Student: Which surface of the target, an ester cyclase from Actinomycetes, does this minibinder cover?

Target: MNLLEQKYERWNSRDFEGAAACYTEDGTHHDQTLGLTWTPKEFAEFTKLMFDVIPELRFEIVHSFQTDSYVAGELVMYGRFENDIGDVKATGKPLKVHVATFGEIRDGKIHRMTDYYNKLELTGEA

Starting binder: SMTREEQKRYFAMMLVLRAAFVSNGLVELEDSREGLAKIVREVREKGLSPQEVIDAARSLLRRLGGDTEEARELADLAEEIAR

In silico complex, binder last:
Amino acid sequence: MNLLEQKYERWNSRDFEGAAACYTEDGTHHDQTLGLTWTPKEFAEFTKLMFDVIPELRFEIVHSFQTDSYVAGELVMYGRFENDIGDVKATGKPLKVHVATFGEIRDGKIHRMTDYYNKLELTGEA
Amino acid sequence: SMTREEQKRYFAMMLVLRAAFVSNGLVELEDSREGLAKIVREVREKGLSPQEVIDAARSLLRRLGGDTEEARELADLAEEIAR
């Protein structure tokens, strides 16, 4: 099982600390679409929040591969807003967000991971 | 159970997410008033200081890279609502 598969298996099981442990201690997770860079601990805290808003949130890995230095994948994020995020109303539409993710590996762990996606799929408008 | 500090960070993260949506044109700032008012009420119901939550959100935005003009305007609006 490659690093991306390990991370998302733990993430989908709501083992957010286990998912963060797939990163080096000084690793980062970058959301290219929103322009935010998280430490693994902060990303775990953020993902806990996301499950409050999207309780059935999950990722499916469509493709993934890993070399000694890199891991990459094509993911789909599924869910539906069950609660409003303040001014973002639950639409009743299913979320289906296609994500490209690319990571650099150091010491057998993810050192830097970047996600790319179309932000209009996040709001259900694409 | 969450500590007081963990609760403060939880609500600060909610503000960060809203700020990121405003900054990226997913939501208009003027449409955020109702949602921000709800956050301020929830913060108070938990016995937390809205100003401390807002300050934590500003600090998070500066470190995460989301400290845009729009994000600062959202935080200013949250402070206005909290008065």
């Amino acid at each position: 099982m490659n690093l991306l598969e390990q991370k998302y298996e733990r993430w989908n099981s709501r083992d957010f600390e286990g998912a963060a442990a797939c990163y080096t201690e000084d690793g980062t997770h970058h959301d290219q679409t929103l322009g935010l860079t998280w430490t693994p601990k902060e990303f775990a805290e953020f993902t806990k929040l996301m499950f409050d808003v999207i309780p059935e949130l999950r990722f499916e890995i469509v493709h993934s591969f890993q070399t000694d230095s890199y891991v990459a994948g094509e993911l789909v994020m599924y869910g539906r807003f069950e609660n409003d995020i303040g001014d973002v109303k639950a639409t009743g539409k299913p979320l289906k967000v296609h994500v490209a993710t690319f990571g650099e590996i150091r010491d057998g762990k993810i050192h830097r991971m970047t996600d790319y996606y179309n932000k209009l799929e996040l709001t259900g408008e694409a | 159970s969450m500590t007081r500090e963990e609760q403060k960070r939880y609500f600060a993260m909610m503000l960060v997410l809203r700020a990121a949506f405003v900054s990226n044109g997913l939501v208009e700032l003027e449409d955020s008033r109702e949602g921000l008012a709800k956050i301020v009420r929830e913060v108070r119901e938990k016995g937390l200081s809205p100003q401390e939550v807002i300050d934590a959100a500003r600090s998070l935005l500066r470190r995460l890279g989301g400290d845009t003009e729009e994000a600062r305007e959202l935080a200013d609006l949250a402070e206005e609502i909290a008065r």

Tutor: It covers a helix face bearing the target's Glu42, Glu45, Phe46 and Leu49, strand residues Leu34 to Trp38, the loop around Ile85, and a helix carrying Lys119 and Leu122. All structures and outcomes here are computed, not measured.

Student: What about arginine 9 to tyrosine with alanine 20 to serine, both in the binder's first helix?

Tutor: Arg9 forms a salt bridge with target Glu45, and Ala20 grazes target Leu34 and Leu36. The modelled interface deteriorates sharply. Ser20 rests on Leu34, but Tyr9 only brushes target Glu42 and Phe46. Losing the charge pair probably hurts.

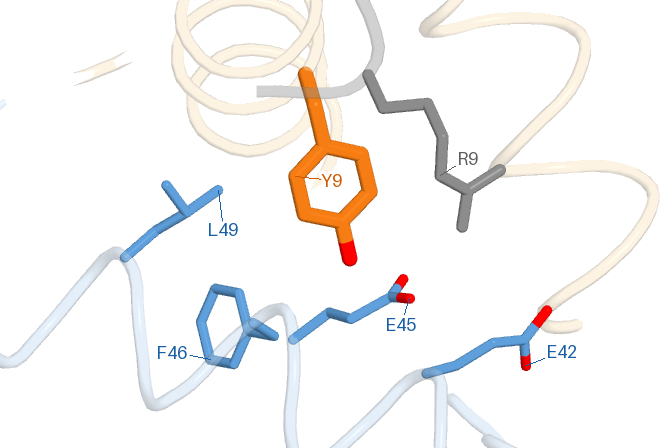
Arginine 9 to tyrosine near target Glu42, Glu45 and Phe46, with the old side chain gray, the new orange and target residues blue. Dashes in these pictures mark polar contacts in a single prediction; the text goes by what most predictions agree on, which may be fewer bonds.

Student: And arginine 9 to glutamine with glutamate 28 to asparagine?

Tutor: Arg9 pairs with target Glu45, while Glu28, in a loop, has no steady contact. The modelled interface is about as good, and the start stays best. Gln9 hydrogen-bonds to Glu45, so a long polar side chain may suffice.

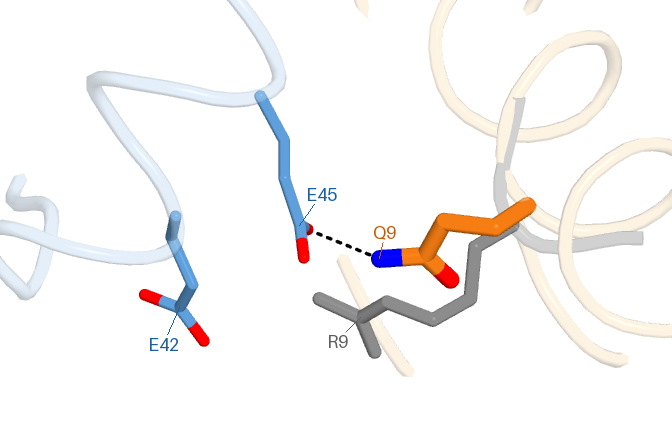
Arginine 9 to glutamine beside target Glu42 and Glu45.

Student: Methionine 14 to phenylalanine with arginine 63 to isoleucine?

Tutor: Met14 lies against target Leu49, and Arg63, in the third helix, pairs with target Glu42. This variant is far less likely to bind, by the model. Phe14 adds target Val53 and Ile85, but the broken salt bridge may outweigh them.

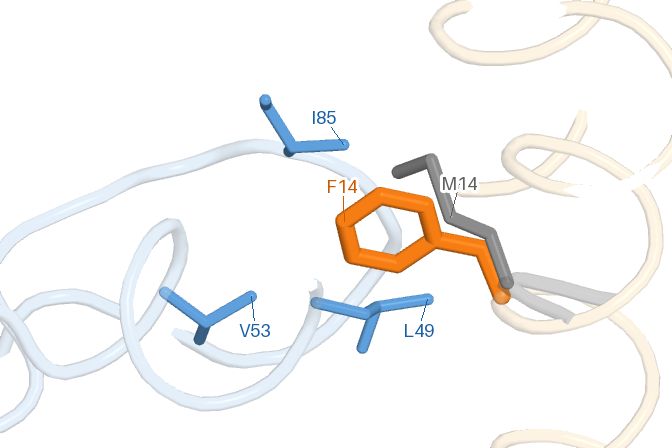
Methionine 14 to phenylalanine among target Leu49, Val53 and Ile85.

Student: Leucine 26 to arginine with arginine 63 to glutamate?

Tutor: Leu26, in the loop, sits against target Lys119 and Thr123; Arg63 pairs with target Glu42. The modelled interface deteriorates badly, leaving no reliable placement. Both edits could bring like charges together.

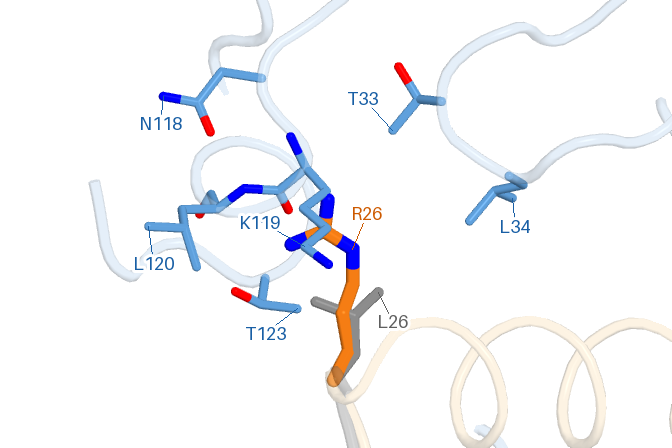
Leucine 26 to arginine, overlaid on the earlier pose, near target Lys119 and Thr123.

Student: Leucine 17 to tryptophan with arginine 18 to leucine?

Tutor: In the first helix, Leu17 touches target Phe46 and Ile85, and Arg18 meets target Gly86. The modelled interface improves, making this the best design so far. Trp17 also reaches target Leu49, Met50 and Val53, while Leu18 makes little contact. The larger ring plausibly fills this hydrophobic patch better.

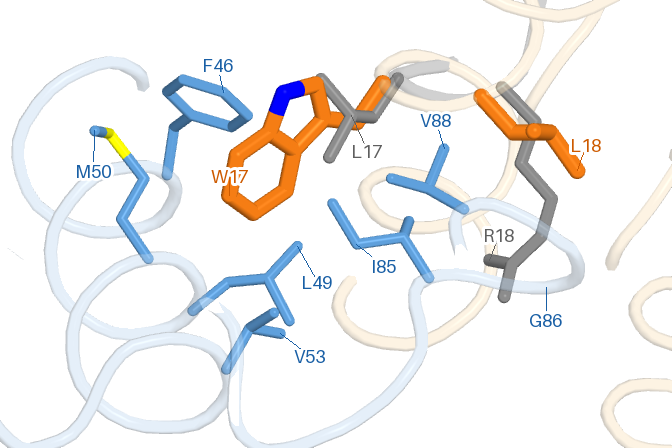
Leucine 17 to tryptophan and arginine 18 to leucine, with target Phe46, Met50, Val53 and Ile85.

Student: Asparagine 24 to lysine with glycine 35 to glutamate?

Tutor: Asn24 touches target Leu34 and has a backbone hydrogen bond with target Lys119; binder Gly35, in the second helix, has one with target Asp87. By the model, binding becomes much less likely, and no dependable pose emerges. Each new charge may be repelled by its former partner.

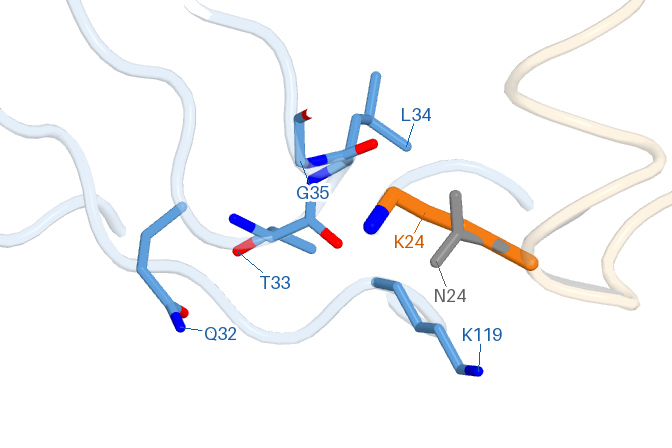
Asparagine 24 to lysine, overlaid on the earlier pose, near target Leu34 and Lys119.

Student: Methionine 14 to lysine with phenylalanine 21 to tyrosine?

Tutor: Met14 contacts target Leu49, and Phe21 contacts target Val88 and Leu122. The variant is more likely to bind, by the model, so both edits carry forward. The partners stay the same, leaving the gain unexplained.

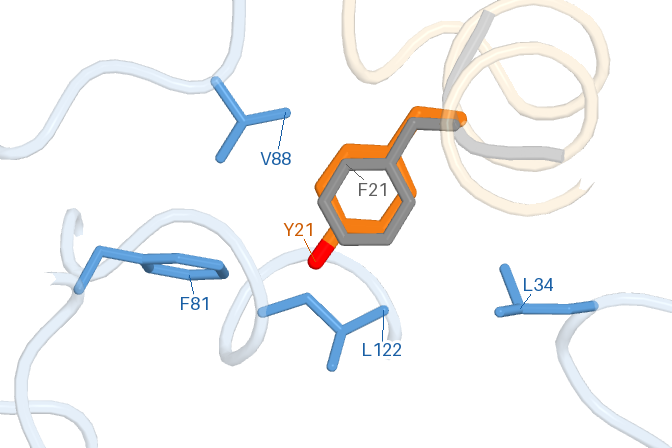
Phenylalanine 21 to tyrosine beside target Val88 and Leu122.

Student: Glutamate 34 to isoleucine with leucine 60 to valine?

Tutor: Binder Glu34 sits near the like-charged target Asp87, and Leu60 skims target Glu42. The modelled interface deteriorates. Ile34 removes that repulsion, but Val60 loses contact and binder Met13 leaves target Phe46, perhaps reflecting looser packing.

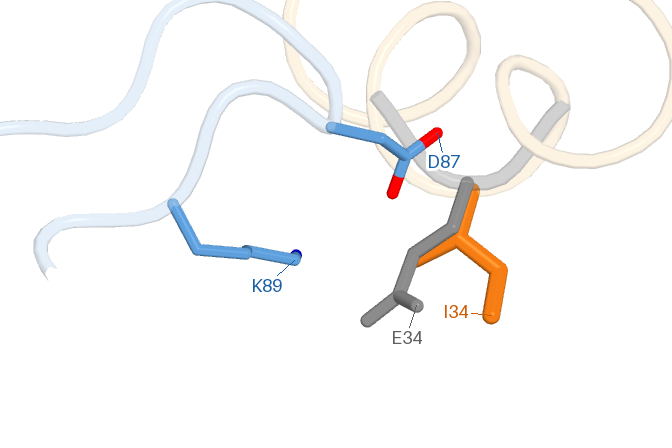
Glutamate 34 to isoleucine near target Asp87 and Lys89.

Student: Arginine 9 to tyrosine, now with isoleucine 39 to valine?

Tutor: Arg9 pairs with target Glu45, and Ile39 brushes target Gly86. A large deterioration of the modelled interface follows. Tyr9 leans on Glu45 without balancing its charge, Val39 loses contact, and binder Lys38 loses its salt bridge to target Asp84. Either lost charge pair could matter.

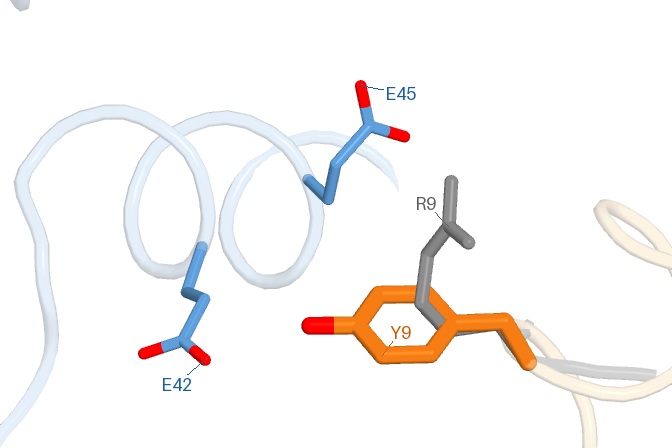
Arginine 9 to tyrosine beside target Glu42 and Glu45.

Student: And arginine 9 to tyrosine with glycine 35 to histidine?

Tutor: Arg9 holds target Glu45, and binder Gly35 bonds to target Asp87. The model makes binding far less likely. His35 nestles against target Asp84, Gly86 and Val88, hydrogen-bonding to Val88's backbone. Tyr9, shared by three poor variants, is the likelier cause.

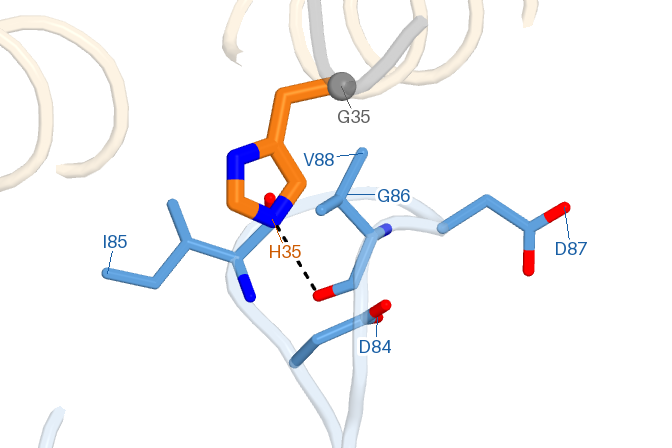
Glycine 35 to histidine near target Asp84, Gly86 and Val88.

Student: Asparagine 24 to aspartate with valine 27 to leucine?

Tutor: Asn24 contacts target Leu34 and Lys119, and Val27 grazes target Asp87 and Val88. The modelled interface deteriorates. Leu27 meets Asp87 and Asp24 keeps Lys119, but Asp24 leaves Leu34 and binder Leu26 leaves target Leu122. The lost hydrophobic contact may be responsible.

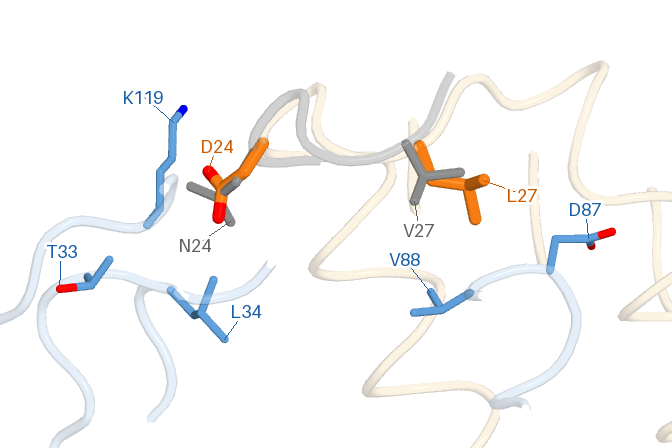
Asparagine 24 to aspartate and valine 27 to leucine, with target Leu34, Asp87 and Lys119.

Student: Leucine 18 to arginine with serine 32 to alanine?

Tutor: Leu18 skims target Ile85 to Asp87, and Ser32 has a backbone hydrogen bond with Asp87. The modelled interface improves, and this becomes the best design so far. Ala32 has no steady contact, but Arg18 bonds to target Asp84's backbone and binder Trp17 gains target Ile54. Arginine probably suits this acidic loop, which hints that tryptophan drove the earlier gain.

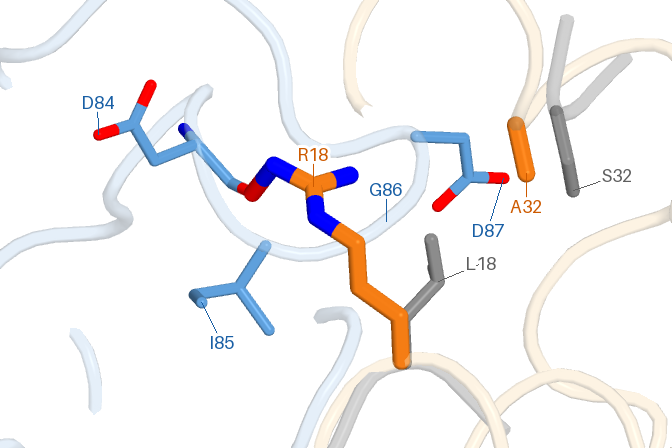
Leucine 18 to arginine and serine 32 to alanine, beside target Asp84 to Asp87.

Student: Tryptophan 17 to leucine with leucine 26 to arginine?

Tutor: Trp17 fills the patch around target Phe46, and Leu26 touches target Lys119, Leu122 and Thr123. Binding is much less likely, by the model, with no trustworthy pose. The start accommodates Leu17, so suspicion falls on Arg26 beside a lysine.

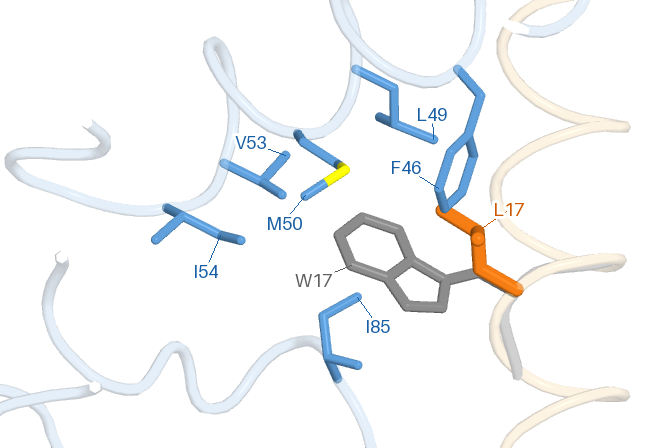
Tryptophan 17 to leucine, overlaid on the earlier pose, among target Phe46, Met50, Val53 and Ile85.

Student: Arginine 18 to glutamine with leucine 26 to methionine?

Tutor: Arg18 bonds to target Asp84's backbone, and Leu26 lies against target Lys119, Leu122 and Thr123. The modelled interface deteriorates. Met26 adds target Leu34, and Gln18 bonds to target Asp87's backbone instead. Binder Glu34 approaches Asp87 and binder Trp17 loses target Ile54; either may contribute.

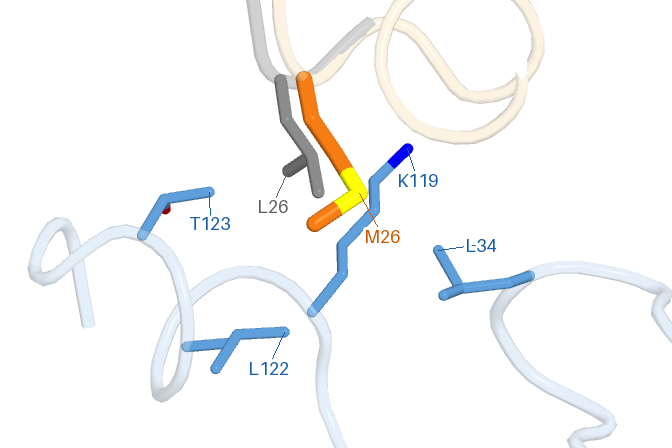
Leucine 26 to methionine among target Leu34, Lys119, Leu122 and Thr123.

Student: Arginine 9 to leucine with leucine 60 to phenylalanine?

Tutor: Arg9 pairs with target Glu45, and Leu60 grazes target Glu42. This variant is far less likely to bind, by the model, and cannot be placed with confidence. Leucine cannot hydrogen-bond to glutamate, and Phe60 may add crowding.

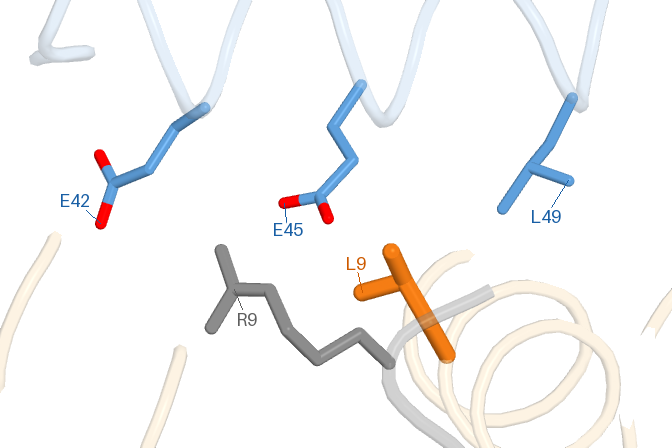
Arginine 9 to leucine near target Glu42, Glu45 and Leu49.

Student: Valine 16 to glycine with arginine 18 to phenylalanine?

Tutor: Val16 brushes target Trp38, and Arg18 bonds to target Asp84. The modelled interface deteriorates greatly. The binder shifts, Phe18 meets target Val88, and binder Tyr21 leaves target Leu122. Glycine may loosen the helix, and phenylalanine cannot replace the hydrogen bond.

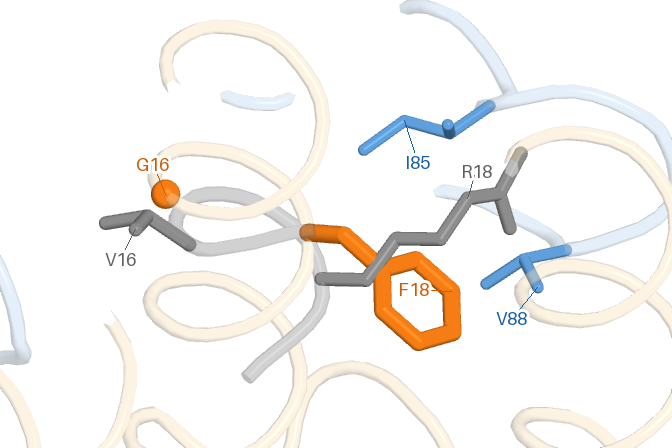
Arginine 18 to phenylalanine and valine 16 to glycine near target Ile85 and Val88, with the old binder overlaid on the new pose.

Student: Arginine 9 to asparagine with leucine 60 to glutamate?

Tutor: Arg9 holds target Glu45, and Leu60 skims target Glu42. By the model, the chance of binding falls steeply. Asn9 makes no steady contact, perhaps being too short, while Glu60 puts negative charge beside Glu42.

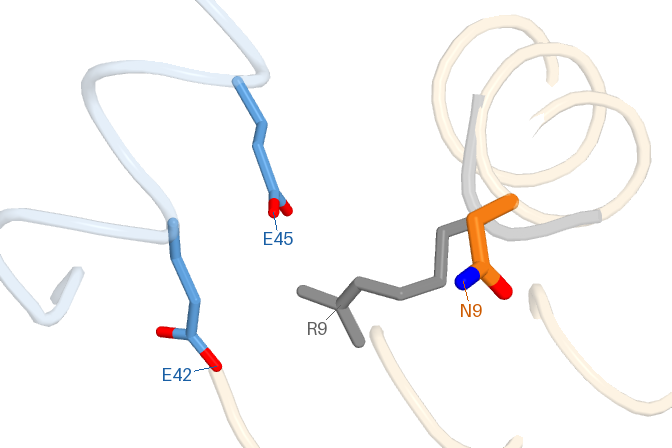
Arginine 9 to asparagine near target Glu42 and Glu45.

Student: Alanine 20 to serine with leucine 64 to proline?

Tutor: Ala20 touches target Leu34. Leu64 rests on target Trp38 and hydrogen-bonds to target Thr37, backbone to backbone. The modelled interface deteriorates. Ser20 adds target Leu36, but Pro64 only grazes the strand. Proline lacks an amide hydrogen and disrupts helices, which may explain this.

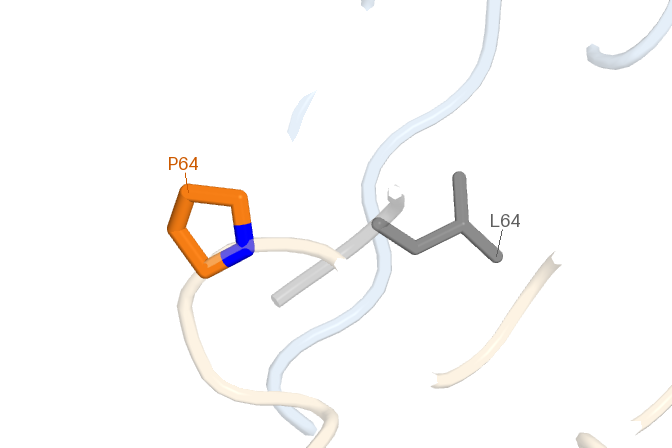
Leucine 64 to proline, with the old binder overlaid on the new pose and no target residue close enough to draw.

Student: Which design comes out best overall?

Tutor: The one carrying Lys14, Trp17, Tyr21 and Ala32, with Arg18 restored. Its predicted interface is confident, and it is far more likely to bind than the start, by the model.

Final binder: SMTREEQKRYFAMKLVWRAAYVSNGLVELEDAREGLAKIVREVREKGLSPQEVIDAARSLLRRLGGDTEEARELADLAEEIAR

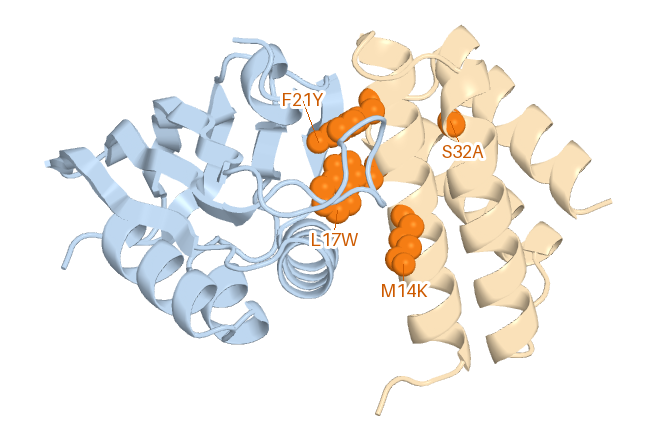
The final complex, target pale blue and binder pale orange, with side chains that differ from the start as orange spheres.

Student: So what does this target want from a binder?

Tutor: Edits come in pairs, so individual credit is inferred. The predictions favor tryptophan at binder position 17, filling the patch of target Phe46, Leu49, Met50, Val53, Ile54 and Ile85, with an aromatic at 21 and leucine at 26 against target Leu122. Around that core, they favor arginine or glutamine at 9 for target Glu45, arginine at 63 for target Glu42, and arginine at 18 for the target's acidic loop. Binder Asn24 and Leu64 hold the target's strand edge.

They disfavor hydrophobic or short side chains at 9, positive charge near target Lys119, negative charge near target Glu42 or Asp87, and glycine at 16 or proline at 64. Extra contacts seldom compensate for a lost polar anchor in these models.